Mutating an antibody Fv against a YbhB/YbcL family protein

The target was a YbhB/YbcL family Raf kinase inhibitor-like protein from Lactobacillales. The site consisted mostly of loops, with a few residues from helices and a strand, and the binder was an antibody Fv. All structures and outcomes described here were predicted by a model, and none was measured in an experiment.

Target sequence: MQLTSTGIHNGYFDDIYGGYSDALNEIGMPTYSIPFIIEQAPADTVTYAAIFYDLDAYEVTKGFPWIHWTLANLKATTVLANSSQQSPAFVQGVNTWHSPMTDNQAAEASACYGGMTPPNRDHTYTLTVFALDCSLDLEDGFYLNQLTTAMKGHILDKAVLEAKYRQFKH

Starting design: VH: EVQLVQSGAEVKKPGSSVKVSCKASGGSSSFVYVSWVRQAPGQGLEWMGVIVPYLGTINYAQKFQGRVTITADESTSTAYMELSSLRSEDTAVYYCARHEKLLSSGVSWGQGTLVTVSS VL: NFMLTQPHSVSESPGKTVTISCTRSSGLIIGNNVQWYQQRPGSAPTTVIYEADKRASGVPDRFSGSIDSSSNSASLTISGLKTEDEADYYCQSGLGYLFIRVFGGGTKLTVL

In silico complex, binder last:
Amino acid sequence: MQLTSTGIHNGYFDDIYGGYSDALNEIGMPTYSIPFIIEQAPADTVTYAAIFYDLDAYEVTKGFPWIHWTLANLKATTVLANSSQQSPAFVQGVNTWHSPMTDNQAAEASACYGGMTPPNRDHTYTLTVFALDCSLDLEDGFYLNQLTTAMKGHILDKAVLEAKYRQFKH
Amino acid sequence: EVQLVQSGAEVKKPGSSVKVSCKASGGSSSFVYVSWVRQAPGQGLEWMGVIVPYLGTINYAQKFQGRVTITADESTSTAYMELSSLRSEDTAVYYCARHEKLLSSGVSWGQGTLVTVSS
Amino acid sequence: NFMLTQPHSVSESPGKTVTISCTRSSGLIIGNNVQWYQQRPGSAPTTVIYEADKRASGVPDRFSGSIDSSSNSASLTISGLKTEDEADYYCQSGLGYLFIRVFGGGTKLTVL
Repeated sequence: MQLTSTGIHNGYFDDIYGGYSDALNEIGMPTYSIPFIIEQAPADTVTYAAIFYDLDAYEVTKGFPWIHWTLANLKATTVLANSSQQSPAFVQGVNTWHSPMTDNQAAEASACYGGMTPPNRDHTYTLTVFALDCSLDLEDGFYLNQLTTAMKGHILDKAVLEAKYRQFKH
Repeated sequence: EVQLVQSGAEVKKPGSSVKVSCKASGGSSSFVYVSWVRQAPGQGLEWMGVIVPYLGTINYAQKFQGRVTITADESTSTAYMELSSLRSEDTAVYYCARHEKLLSSGVSWGQGTLVTVSS
Repeated sequence: NFMLTQPHSVSESPGKTVTISCTRSSGLIIGNNVQWYQQRPGSAPTTVIYEADKRASGVPDRFSGSIDSSSNSASLTISGLKTEDEADYYCQSGLGYLFIRVFGGGTKLTVL
């Protein structure tokens, strides 16, 4: 299985997918989600799940990666830009903006794609997509641990896509 | 416990700028953000703005937008507030407040910096 | 934009209980962090309550915070009043945006 994205140029995600975007929600989070394409999935694939995260956030947060997007029950192999905000057929989990770190308690504002805003330097962001043999019993607002538990025993294949986002300066 | 030490009192002329520093010692290296608050003589507390380094966020109260700049230097654990185009009504005590989240919780206050704007 | 309304002053006798209200004009007060600060004359503020109902380190358990969603308000309650509690008290709440805050106008507590 392989992943590509039309939103990546010269190893970088385009500015629109992060803090340089004008597409902000009510908590000031960028929401314009990355596009990606899934190819060469196993023939018995029923749905896909994805996790989009920043491990380099560990050096800023001093111990915590940043989860930017989680999704399940994706059936299409082409995910268009801004799909997170377009009433998608797939379900979306809460991102790390739903945490004490951001002083945000509203899960609904964070049950979507949260854009890239690396504060100290360019960060590498990782998209992991899982091909699954079933649909998962999850609803919007699920937690990452609920996704990983629901996937156990159902993963047919996975693929990883990495690119950088440039340091977000205010 | 965290200690916050601000720069000393300043006397400024109208139309000039002031830059107040706030240095932290002790405390957590976890999720820390700094807000700036002022208090004019005989008045209440007034929120000016905030810097959140771990999110790359800087926000200002609308009243101060365009005149205030808040920065931080994490290598020295120091936050700064600069207020430009000073007027007599900017005479106040300026406070930094350091907020710690997750590993420790709480708000620590600097001692305050008196800025006097006199003609 | 919203305002936080506090009574201008309150007074009560030593040993009694006082409650200071903080009413939010728009947007729900529930789901935003609420802080209460104490300020004695000539001193910097200190934190009494954070996250609506949690006492700061070293604050006596006679100080408590609460939220009343029906009135869209927060309250600071001080039981067993002591003369050293005489101070100005400020509430603070957020707009639900990244760390934007507003102070209440402040309440002068007199212990008679």

Residues were numbered sequentially along each chain, without an antibody numbering scheme. In the starting model, heavy-chain F31, Y54, L55 and L102 covered a largely hydrophobic surface formed by target T61, F64, W66 and M101. Target D103 formed salt bridges with heavy-chain K101 and light-chain R101. This design was the first baseline, meaning the best design so far, from which a trial was made and against which it was judged.

Trial 1, heavy-chain G56L + light-chain G96H + light-chain L98E, was predicted to bind much more weakly. Heavy-chain G56 in CDR-H2 had grazed target P119 and H170, while the two CDR-L3 residues lay at the edge of the target loop around I27. The variant could not be placed reliably on the target, so its contacts were unknown. Replacing two glycines may have strained the binder's loops, and the glutamate may have been unwelcome near target E26.

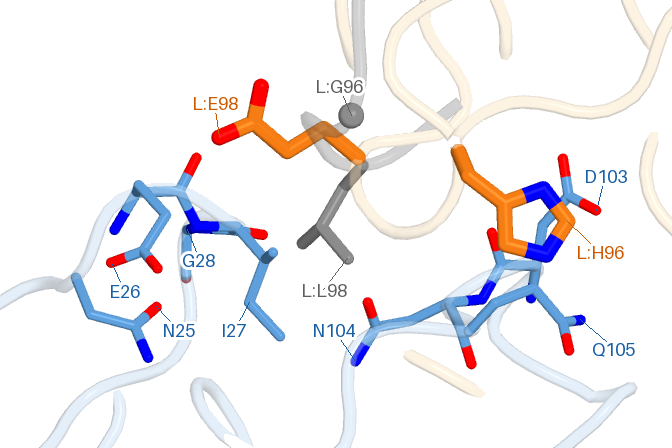
Light-chain G96H + L98E, overlaid on the baseline pose near target E26, I27, G28 and Q105, with old side chains gray, new ones orange and target residues blue. Dashes in these pictures mark polar contacts in a single prediction; only those that persist from model to model count as bonds in the text.

Trial 2 combined heavy-chain L55H + heavy-chain G56R + light-chain L98Y and gave a poorer predicted binder. Of the replaced residues, only heavy-chain L55 had made substantial contact, resting against target W66. No dependable pose emerged. A more polar histidine might suit that aromatic surface less well than leucine, but the three mutations could not be judged separately.

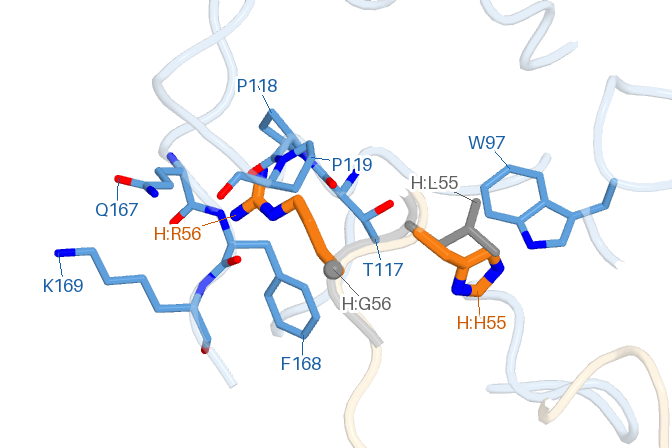
Heavy-chain L55H + G56R, overlaid on the baseline pose near target W97, T117, P119 and Q167.

In trial 3, the predicted effect of heavy-chain F31N + heavy-chain V107P + light-chain R101K was strongly negative. Heavy-chain F31 in CDR-H1 had nestled against target T61, F64 and M101, light-chain R101 in CDR-L3 had paired with target D103, and heavy-chain V107 had made no lasting contact. The new arrangement was uncertain. Asparagine lacks the broad nonpolar face of phenylalanine, and lysine keeps arginine's charge without its forked hydrogen-bonding group, so either contact could have suffered.

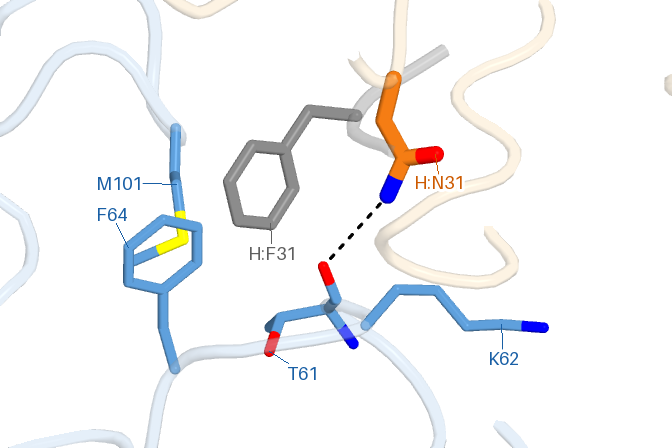
Heavy-chain F31N beside target T61, K62, F64 and M101.

Trial 4, light-chain L98G + R101L, was disfavored by the calculation. Light-chain L98 had only brushed target I27 and G28, whereas light-chain R101 had supplied a salt bridge to target D103 that leucine cannot make. The model settled on no clear pose. Both replacements of this arginine had now appeared in poorer predicted binders, which suggested that it mattered, though neither was tested alone.

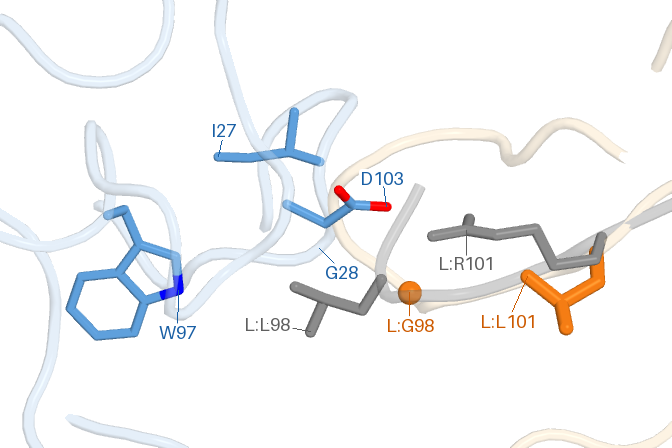
Light-chain L98G + R101L, overlaid on the baseline pose near target I27, G28, W97 and D103.

Trial 5 introduced heavy-chain Y54D + L102F and produced a far poorer predicted binder. Heavy-chain Y54 had lain against target M101 and hydrogen bonded to its backbone, and heavy-chain L102 in CDR-H3 had met target F64. Without a trustworthy new pose, the cause could only be inferred. Aspartate would put a short, charged group beside a methionine, and phenylalanine might not fit the space that leucine had occupied.

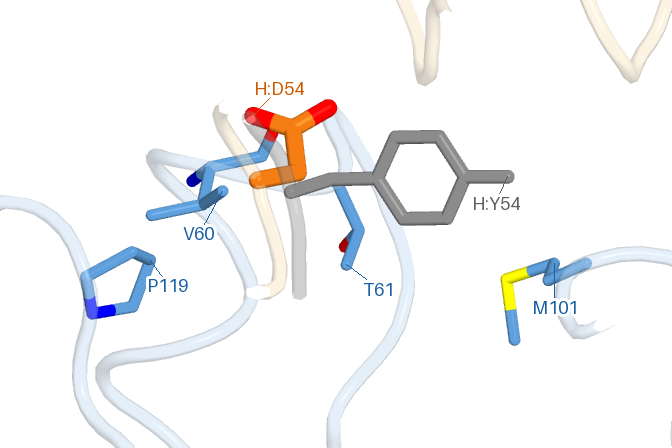
Heavy-chain Y54D, overlaid on the baseline pose near target V60, T61, M101 and P119.

With heavy-chain I58M + light-chain Y97F + light-chain F99Y, the trial 6 design was predicted to bind more weakly. The first two positions had lightly touched target H170 and I27, respectively, and light-chain F99 had sat against target T102 and D103. The mutations removed one hydroxyl from CDR-L3 and added another, yet even these conservative changes left the placement uncertain. The old contacts offered no clear explanation.

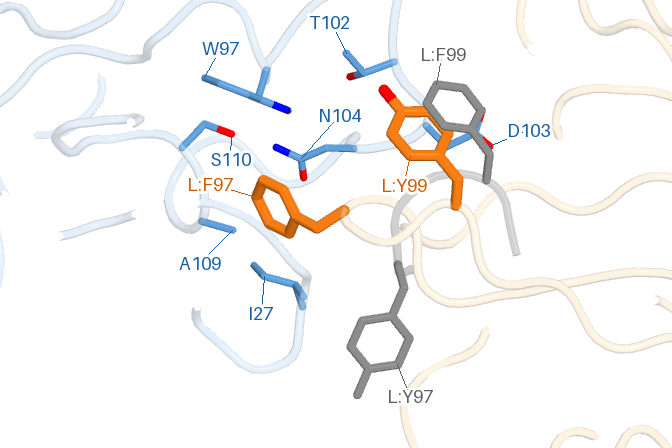
Light-chain Y97F + F99Y with target I27, W97, T102 and D103.

The calculation disfavored trial 7, heavy-chain S29L + light-chain L98R. Heavy-chain S29 in CDR-H1 had made no persistent contact, and light-chain L98 had been marginal at target I27 and G28. With so little contact to lose and no reliable model of the new complex, the result went unexplained.

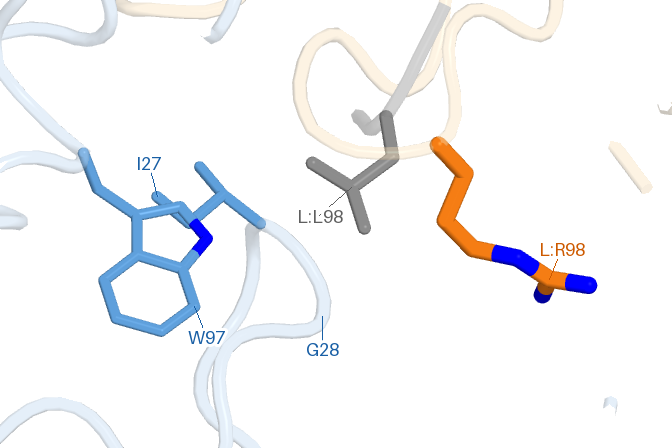
Light-chain L98R near target I27, G28 and W97.

Trial 8, heavy-chain L55T + light-chain L98N, had a negative predicted effect. Both leucines became smaller, more polar residues, and the variant's position on the target was unresolved. As in trial 2, the leucine against target W66 was gone, consistent with a need for a sizeable hydrophobic side chain there. Both trials also changed light-chain L98, however, so the inference remained tentative.

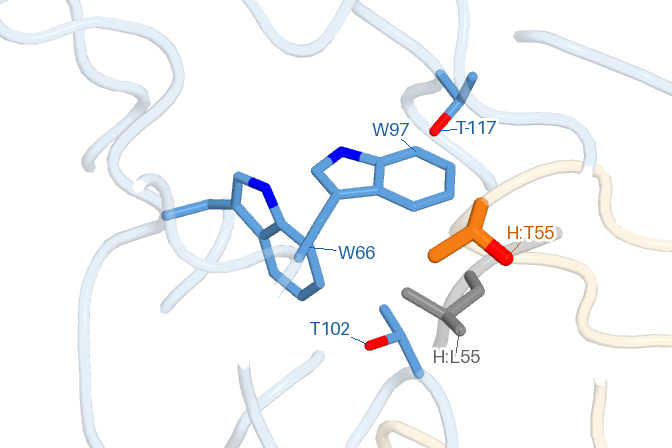
Heavy-chain L55T with target W66, W97, T102 and T117.

In trial 9, heavy-chain P53Q + heavy-chain T57I + light-chain N32Y made a poorer predicted binder. The two CDR-H2 residues had skimmed target V60 and H170, respectively, while light-chain N32 in CDR-L1 had no stable target partner. New contacts could not be assigned. Losing the proline may have loosened the loop that presented heavy-chain Y54 and L55.

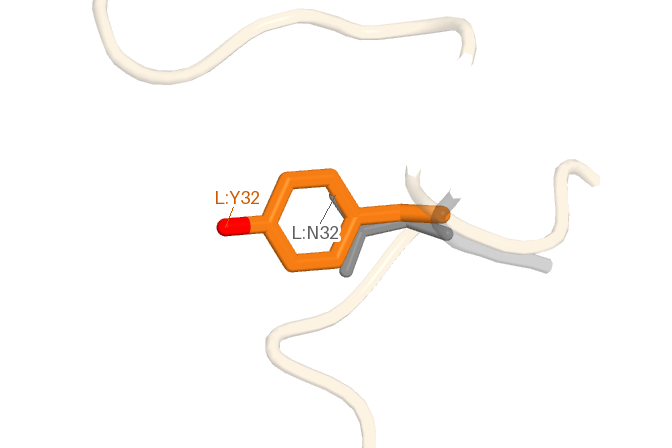
Light-chain N32Y, overlaid on the baseline pose, with no target residue close enough to be drawn.

Trial 10, heavy-chain S28T + T57G + H99V, was strongly disfavored by the calculation. Of these residues only T57 had reached the target, making a slight contact with target H170, and the variant had no convincing pose. Direct contacts did not account for so large a change, although altered shapes of CDR-H2 or CDR-H3 were possible.

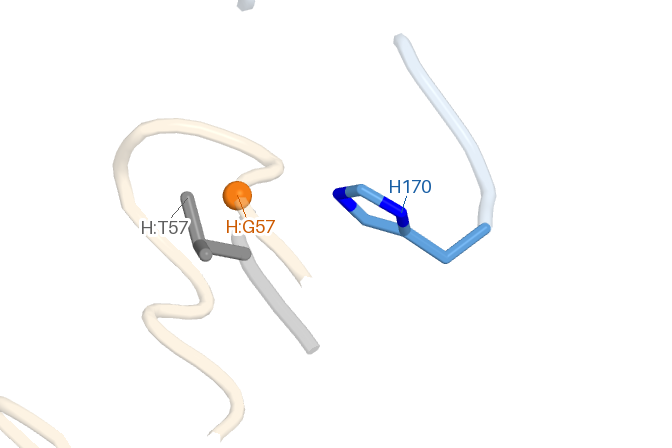
Heavy-chain T57G beside target H170.

Trial 11, heavy-chain V107P + light-chain G31L, was predicted to bind more tightly. Light-chain G31 in CDR-L1 had made no consistent contact, but the leucine lay against target E26 and E108, presumably using the nonpolar stems of those glutamates. Its neighbor, light-chain N32, gained a hydrogen bond to the backbone of target E26 and contact with target I27. Heavy-chain K101 also reached target M101, while light-chain F99 lost its contact with target T102.

Heavy-chain position 107 had no steady contact before or after. That made the leucine the more direct explanation, although the proline could have helped by shaping CDR-H3. Both mutations were carried forward into the new baseline.

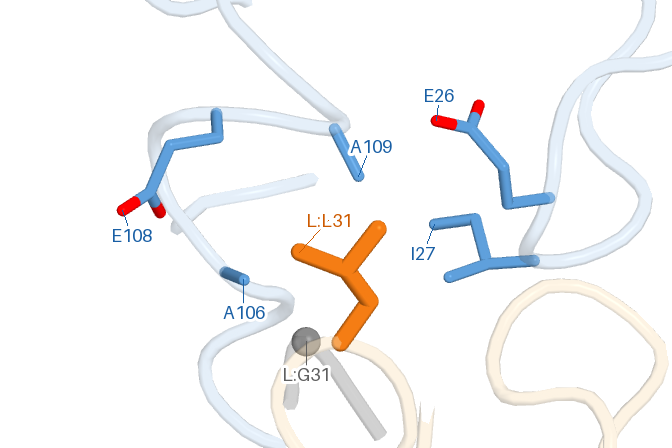
Light-chain G31L near target E26, I27, A106 and E108, with the previous binder overlaid on the new pose.

For trial 12, heavy-chain T57Q + heavy-chain I58S + light-chain F99W, the predicted effect was strongly negative. In the updated baseline, heavy-chain T57 rested on target H170, heavy-chain I58 just reached the same residue, and light-chain F99 leaned on target W97. The variant could not be positioned with confidence. The longer glutamine or bulkier tryptophan may have crowded contacts that already fitted.

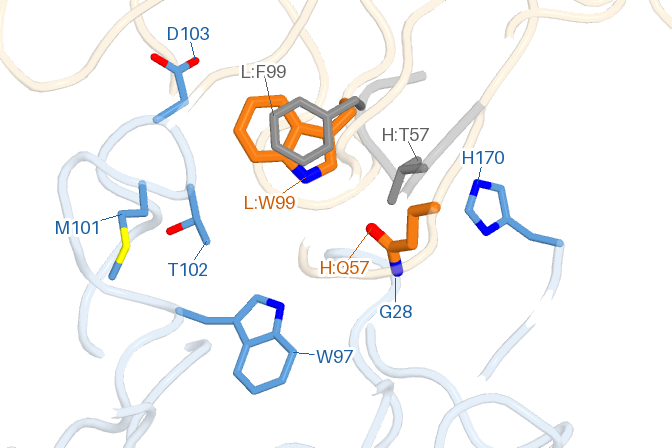
Light-chain F99W + heavy-chain T57Q with target W97, T102, D103 and H170.

Trial 13, heavy-chain K101L + light-chain L98R, was predicted to bind about as tightly as the baseline. In CDR-H3, leucine kept the lysine's packing against target M101 and D103 but gave up the salt bridge. In CDR-L3, arginine contacted target G28 as leucine had. This suggested that packing mattered more than charge at heavy-chain position 101, perhaps because light-chain R101 also paired with target D103, though opposing effects could have cancelled. The baseline was retained.

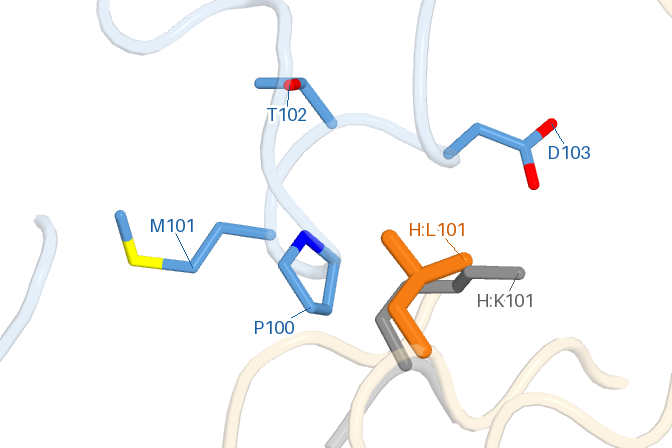
Heavy-chain K101L beside target P100, M101, T102 and D103.

In trial 14, heavy-chain G56Y + L102I had a roughly neutral predicted effect. The glycine's backbone had hydrogen bonded to target H170, whereas the tyrosine lay against target V60, P119 and N120. Heavy-chain L102 had no regular contact in this baseline, and isoleucine only grazed target P100. Elsewhere, light-chain G96 lost its backbone hydrogen bond with target I27. The added packing may have been offset by the lost hydrogen bonds, and neither mutation was kept.

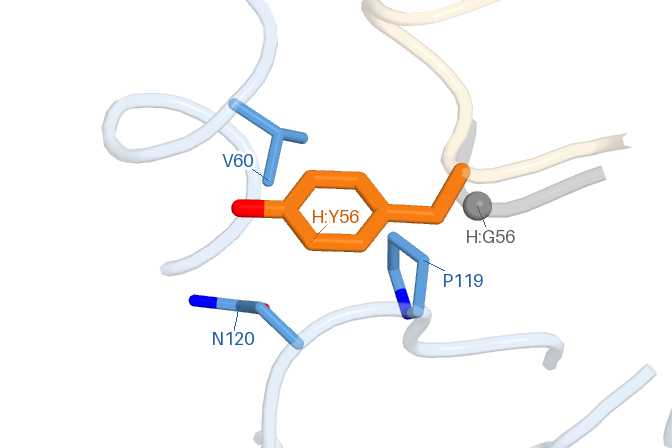
Heavy-chain G56Y with target V60, P119 and N120.

Trial 15, heavy-chain G56R + heavy-chain K101L + light-chain I30K, gave a far better predicted binder. The arginine exchanged glycine's backbone hydrogen bond to target H170 for packing against target P119 and N120, while neighboring heavy-chain T57 gained a hydrogen bond to that histidine. Heavy-chain L101 again contacted target M101 and D103 without a salt bridge, and heavy-chain L102 now settled against target P100 and M101. Light-chain I30 had brushed target A106, and the lysine made no lasting contact.

The gain plausibly came from extending CDR-H2 over more surface while keeping target H170 engaged, together with closer CDR-H3 packing. No single mutation could be credited, and context appeared to matter, since heavy-chain G56R had been part of disfavored trial 2 and heavy-chain K101L of neutral trial 13. All three mutations were kept.

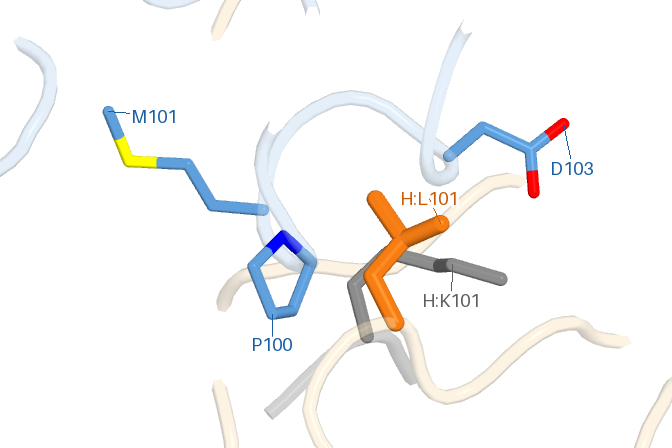
Heavy-chain K101L with target P100, M101 and D103.

The trial 15 design was the best overall and was predicted to bind much more tightly than the start, with a confidently modelled interface. It carried heavy-chain G56R + K101L + V107P and light-chain I30K + G31L.

Final design: VH: EVQLVQSGAEVKKPGSSVKVSCKASGGSSSFVYVSWVRQAPGQGLEWMGVIVPYLRTINYAQKFQGRVTITADESTSTAYMELSSLRSEDTAVYYCARHELLLSSGPSWGQGTLVTVSS VL: NFMLTQPHSVSESPGKTVTISCTRSSGLIKLNNVQWYQQRPGSAPTTVIYEADKRASGVPDRFSGSIDSSSNSASLTISGLKTEDEADYYCQSGLGYLFIRVFGGGTKLTVL

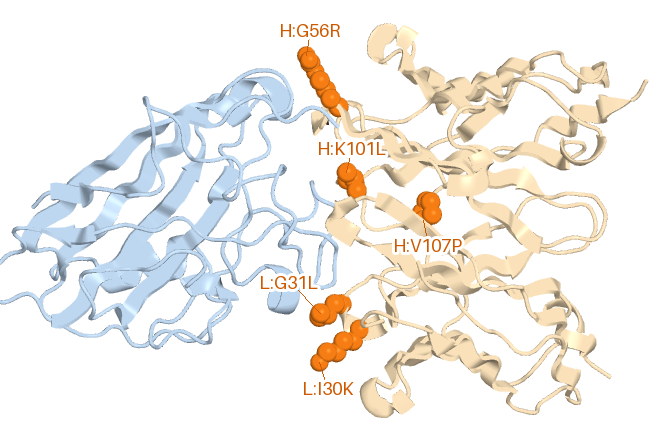
The whole final complex, with the target pale blue, the binder pale orange and side chains that differ from the start as orange spheres.

Taken together, the predictions favored aromatic and aliphatic heavy-chain residues over the target's hydrophobic surface: F31 against target T61, F64 and M101, Y54 hydrogen bonded to the backbone of target M101, L55 against target W66 and W97, and L101 and L102 around target M101. Target D103 was met by polar partners, a salt bridge from light-chain R101 and a hydrogen bond from heavy-chain Y33, while light-chain N33 and E51 hydrogen bonded to target N104.

Around that center, the favored design used leucine at light-chain 31 to reach target E26 and E108, a long arginine at heavy-chain 56 to reach target P119 and N120, and a small hydrogen-bonding threonine at heavy-chain 57 for target H170. Light-chain N32, G96 and Y97 held the backbone of target E26 and I27, and the rings of light-chain Y97 and F99 met target W97. The calculations disfavored combinations that put small polar or charged residues at heavy-chain 31, 54 or 55, or that replaced heavy-chain T57, light-chain F99 or light-chain R101. Because every trial changed several residues, these preferences remained inferences about individual positions.